Ranking nanobody variants against ANT(9)

The target is the bacterial aminoglycoside nucleotidyltransferase ANT(9).

Target sequence: MGPKATEVIEPVPMTDIRKAIKESLPGLIASINGDERNVILTLARMWLTASTGEIRSKDLAAEWAIPQLPDEHATLLNKAREAYLGECVDKWEGMESEVAELVNHMKKSIESSLNIQLPFRIV

Starting nanobody: EVQLVESGGGLVQPGGSLTLSCAASGFDAYKNPAAWYRQAPGKKRELVAFIIDNWMTYYMDSVKGRFTISRDNAKNSVYLQMNSLRAEDTAVYYCAAFLEFKRLQSWGQGTLVTVSS

All structures and outcomes here come from computational prediction, with nothing measured in an assay.

Round 1 tries F50N, which is predicted to bind more weakly than the starting nanobody, our initial working design. F50, in CDR2, rests against the target's V12 and I17, and with asparagine there the binder cannot be placed reliably. A small polar amide is probably a poor substitute for an aromatic ring on this hydrophobic patch.

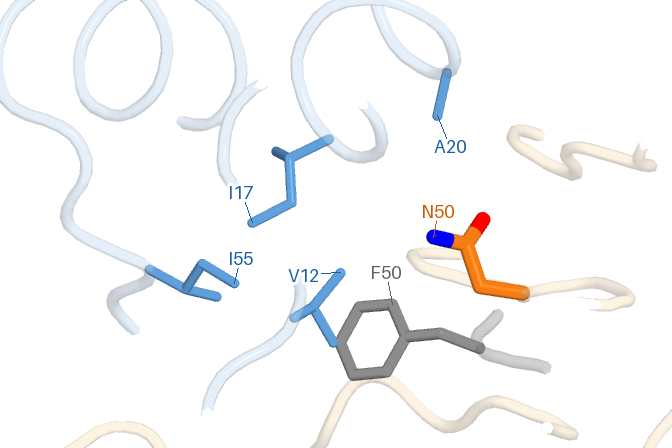
F50N near target V12, I17, A20 and I55, with the old side chain in gray, the new one in orange and target residues in blue. Throughout, dashed lines are the polar contacts of just the one model drawn; a bond that most other predictions lack is treated as absent in the text.

Round 2 brings K31A, and its predicted binding is probably indistinguishable from the working design's. This CDR1 lysine has no consistent partner, and the alanine only grazes target R45. The binder shifts its pose, but there seems to be little for the lysine to lose. The replacement is not kept.

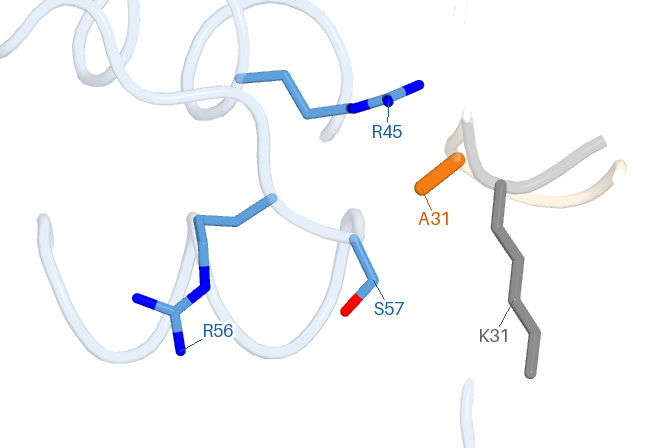
K31A near target R45, R56 and S57, with the old binder laid onto the new pose.

In round 3, Y59L+F101Q keeps predicted affinity at about the working design's level. Position 59 in CDR2 makes no lasting contact with either side chain. In CDR3, glutamine gives up the contacts of F101 with target I55 and R56. Elsewhere, binder F50 gains target A20, while binder I52 and W55 lose target I55 and G27, respectively. The ring at 101 looks dispensable, though neither replacement is carried forward.

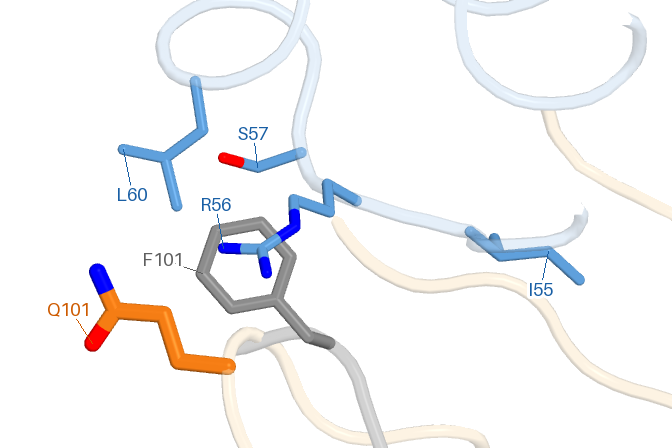
F101Q beside target I55, R56, S57 and L60.

Round 4 tests W55G, predicted to make a far poorer binder than the working design. W55 in CDR2 lies along a target helix, against G27, L28 and S31, and has a backbone hydrogen bond with target S24. The glycine variant has no dependable placement. Target G27, lacking a side chain, likely leaves a shallow spot that suits a broad indole ring. Glycine in the binder leaves that spot uncovered and may also loosen the loop, so W55 stays.

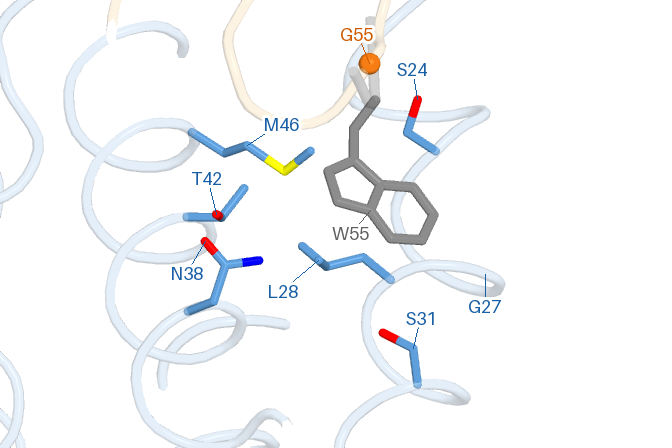
W55G laid onto the earlier design's pose, with target residues including S24, G27, L28 and S31.

Round 5 pairs D53E+F101M, and the prediction is probably looser binding than the working design's. D53 in CDR2 forms a salt bridge with target R45, while F101 meets target I55 and R56. The variant's pose is too uncertain to show what becomes of these contacts. Glutamate keeps the charge, but its extra length could spoil the bridge. The earlier tolerance of glutamine at 101 points toward that explanation without isolating it. Both replacements are dropped.

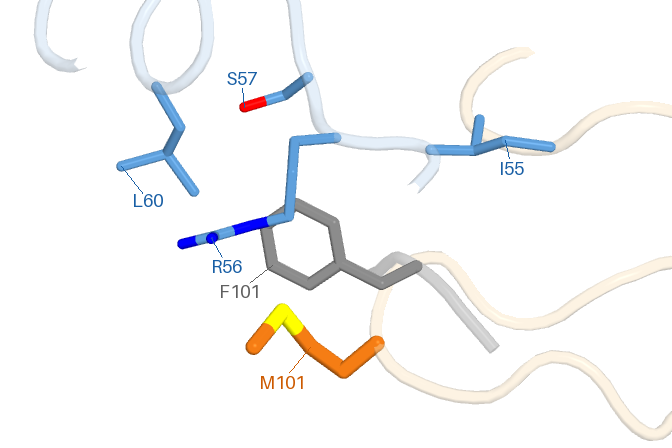
F101M with target I55, R56, S57 and L60.

In round 6, Y30F+Y58R lowers computed affinity from the working design's baseline. Y30 in CDR1 has no stable contact, whereas Y58 in CDR2 leans on target D16. Arginine might seem a natural partner for that aspartate, but the variant yields no trustworthy pose in which to check. Its length, or the like charge of nearby target K19, could be a problem, although the cost cannot be assigned to either replacement. The pair is set aside.

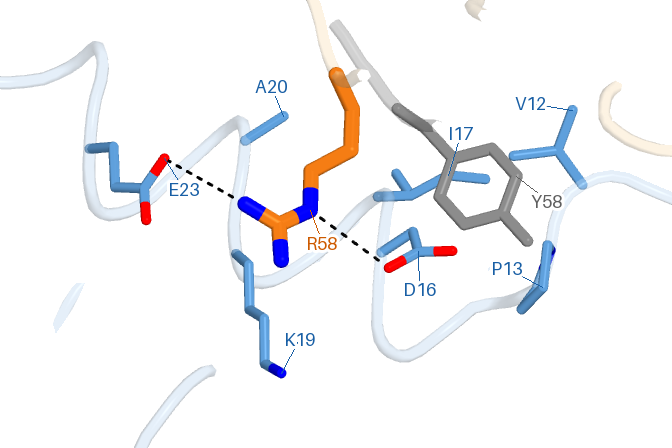
Y58R among target residues including V12, P13, D16 and K19.

Round 7 tries Y30R+T57I, predicted to leave binding about where the working design has it. Position 30 stays unengaged as arginine, and position 57 in CDR2 just skims target A20 as either threonine or isoleucine. Both seem peripheral in this pose, and the working design is unchanged.

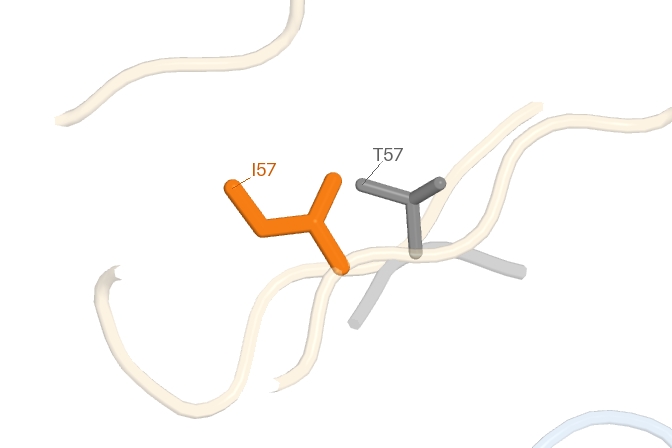
T57I, with no target residue close enough to be drawn.

Round 8 brings D53S+Q105L, which is expected to bind far more loosely than the working design. Serine has no charge with which to replace the salt bridge from D53 to target R45. Q105, in CDR3, only brushes target K4, A5 and I9 beforehand. The variant cannot be positioned with confidence and is discarded. The lost bridge is the likelier cause, and would fit round 5, but D53 changes alongside another residue both times.

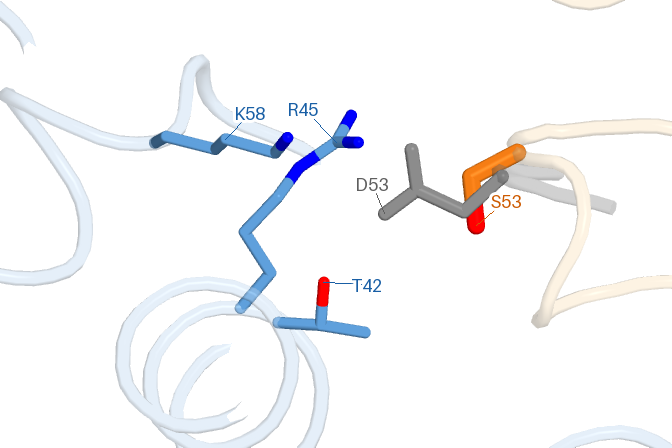
D53S near target T42, R45 and K58.

In round 9, F101G holds modelled affinity near the working design's baseline. The ring's contacts with target I55 and R56 dwindle to a faint touch on I55, and framework residue L47 loses target V12. As in round 3, the phenylalanine appears to add little overall, a reminder that a visible contact need not be a valuable one. The working design stays as it is.

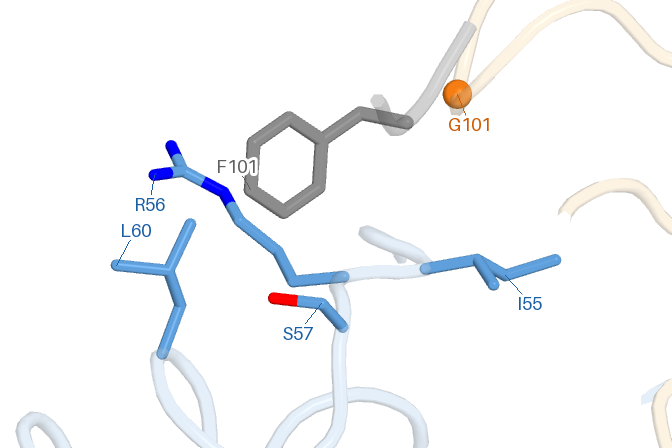
F101G beside target I55, R56, S57 and L60.

Round 10 tests T57I+Y58G, predicted to make a far better binder than the working design. I57 still only skims target A20, and G58 gives up the tyrosine's contact with target D16. The gains come from their neighbors: binder F50 now reaches target D16 and A20, and binder M56 reaches target T49.

One reading is that removing a bulky side chain lets CDR2 settle against the target helix. That would fit the absence of any benefit from the pairs containing a long arginine at 58 or T57I, though neither replacement is tested alone. Both enter the working design.

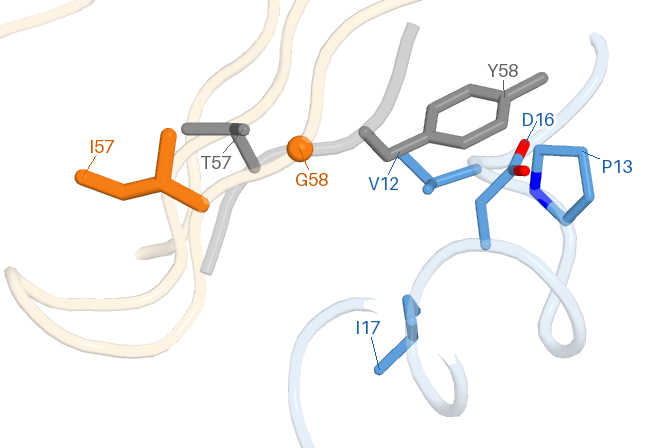
T57I+Y58G with target V12, P13, D16 and I17.

Round 11 applies F101Q by itself, and in the prediction it probably cannot be told apart from the new working design. F101 here contacts target R56, while glutamine finds no regular partner. Once more that contact seems to be worth little, and the replacement is not adopted.

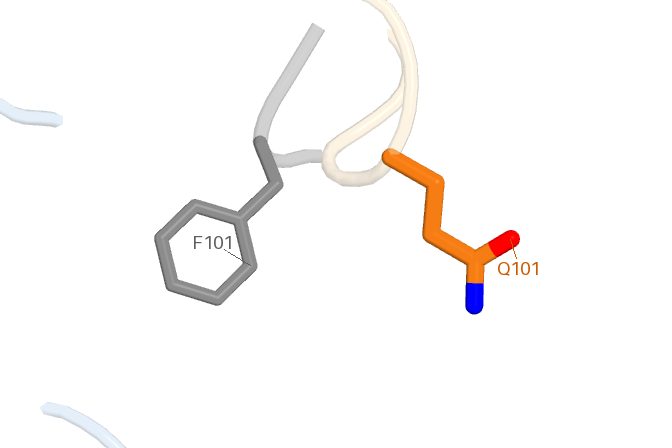
F101Q, with the old binder laid onto the new pose and no target residue near enough to draw.

In round 12, P33L raises predicted affinity above the working design's. The CDR1 proline hardly reaches target I55, whereas leucine sits against target V12. Binder D53 also nestles closer to target R45, while binder M56 loses target T49. Leucine's longer nonpolar side chain plausibly covers more of the hydrophobic patch that F50 already uses. P33L is carried forward.

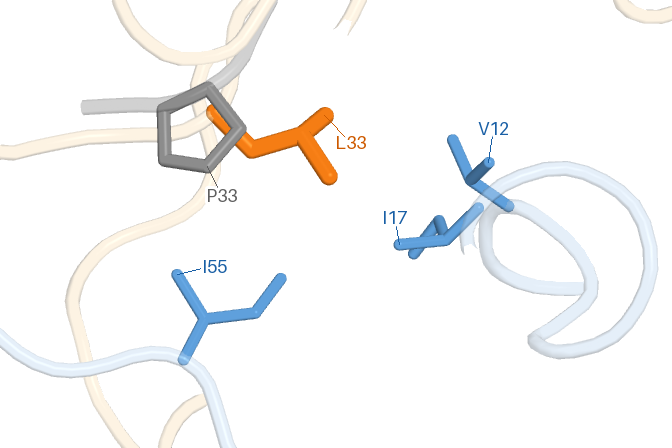
P33L facing target V12, I17 and I55.

Round 13 tries L33W, predicted to bind about as well as the working design. Tryptophan keeps target V12 and adds I55. Binder M56 picks up target R45 and binder D61 forms a salt bridge with target K19, but D53 loses its close packing with target R45. The site seems to accept a larger hydrophobic residue without rewarding the extra size, so leucine remains.

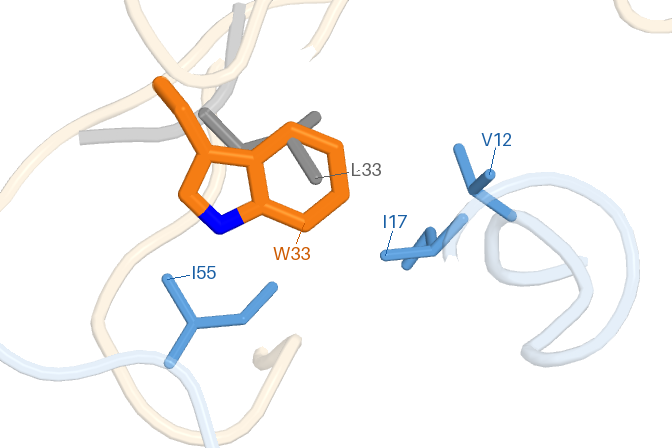
L33W facing target V12, I17 and I55.

Round 14 brings E100K, modelled as probably looser than the working design. E100 in CDR3 lies against target R56, and the lysine makes no persistent contact. Neighboring F101 also leaves R56 for target M14 and G53, and binder D61 gains the bridge to target K19. Turning a negative charge positive beside an arginine likely pushes this part of the loop away, at a cost the new contacts do not repay. E100 is retained.

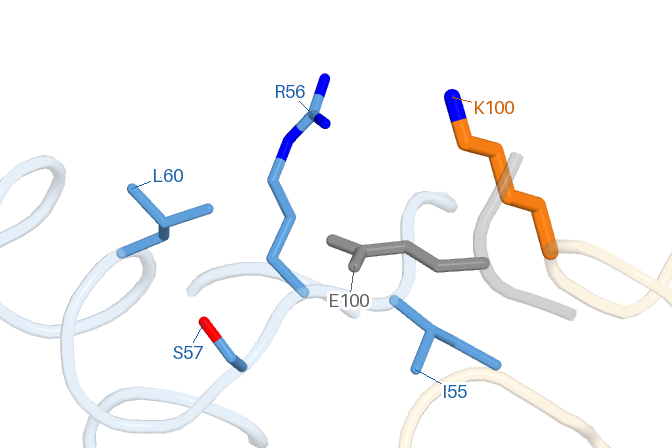
E100K near target I55, R56, S57 and L60.

In round 15, I52Y lowers predicted affinity relative to the working design. The tyrosine keeps this CDR2 position's contact with target I55 and adds target R45. Around it, binder M56 trades target M46 for I17, F101 loses target R56, F98 gains target E10, and D61 bridges to target K19. These contacts do not clearly explain the decline, though the larger ring may disturb the fit of its neighbors. Isoleucine stays.

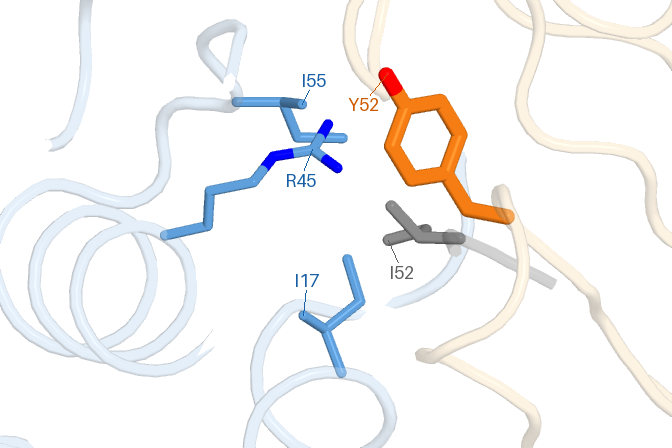
I52Y among target I17, R45 and I55.

Round 16 returns to F101G, now predicted to make a better binder than the working design. The contact with target R56 goes, and glycine only lightly touches target P11, V12 and I55, which hardly accounts for the gain. Glutamine brought no benefit here, so glycine's flexibility may be helping CDR3 adapt to an interface altered at positions 33, 57 and 58. The same replacement was neutral in round 9, showing how much the background can matter. This time it is kept.

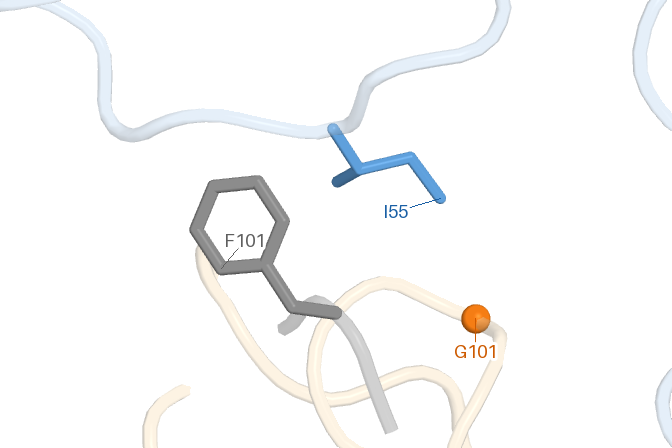
F101G near target I55, with the old binder laid onto the new pose.

The best design overall carries P33L+T57I+Y58G+F101G. It is predicted to bind far better than the start, and its interface is modelled with confidence.

Final nanobody: EVQLVESGGGLVQPGGSLTLSCAASGFDAYKNLAAWYRQAPGKKRELVAFIIDNWMIGYMDSVKGRFTISRDNAKNSVYLQMNSLRAEDTAVYYCAAFLEGKRLQSWGQGTLVTVSS

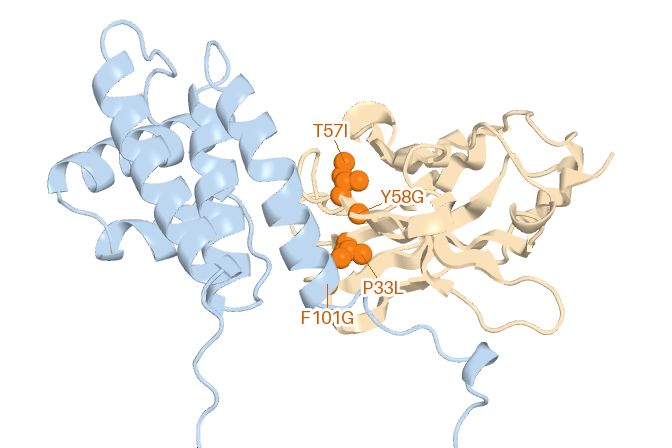
The final complex, with the target in pale blue, the binder in pale orange and the side chains that differ from the start as orange spheres.

The predictions favor a binder that covers the target's hydrophobic surface around V12, I17 and I55. That calls for an aromatic F50, an aliphatic I52, and a nonpolar residue with some reach at 33, where leucine is enough. The broad ring of W55 belongs against the target helix at G27 and L28, with binder M56 meeting target I21 and M46. The binder's Y37, R45, F98 and W107 gather around target I9 in the final model, although no round tests them.

The predictions also favor negative charges opposite the target's arginines, with binder D53 paired to R45 and binder E100 to R56. At binder positions 58 and 101, the preferred design has no side chain at all, with G58 accompanied by I57 and G101 helping only in the later background. The changes to avoid are stripping the rings from 50 or 55, enlarging 52 to tyrosine, putting a positive charge at 100 and, on less direct evidence, replacing the aspartate at 53.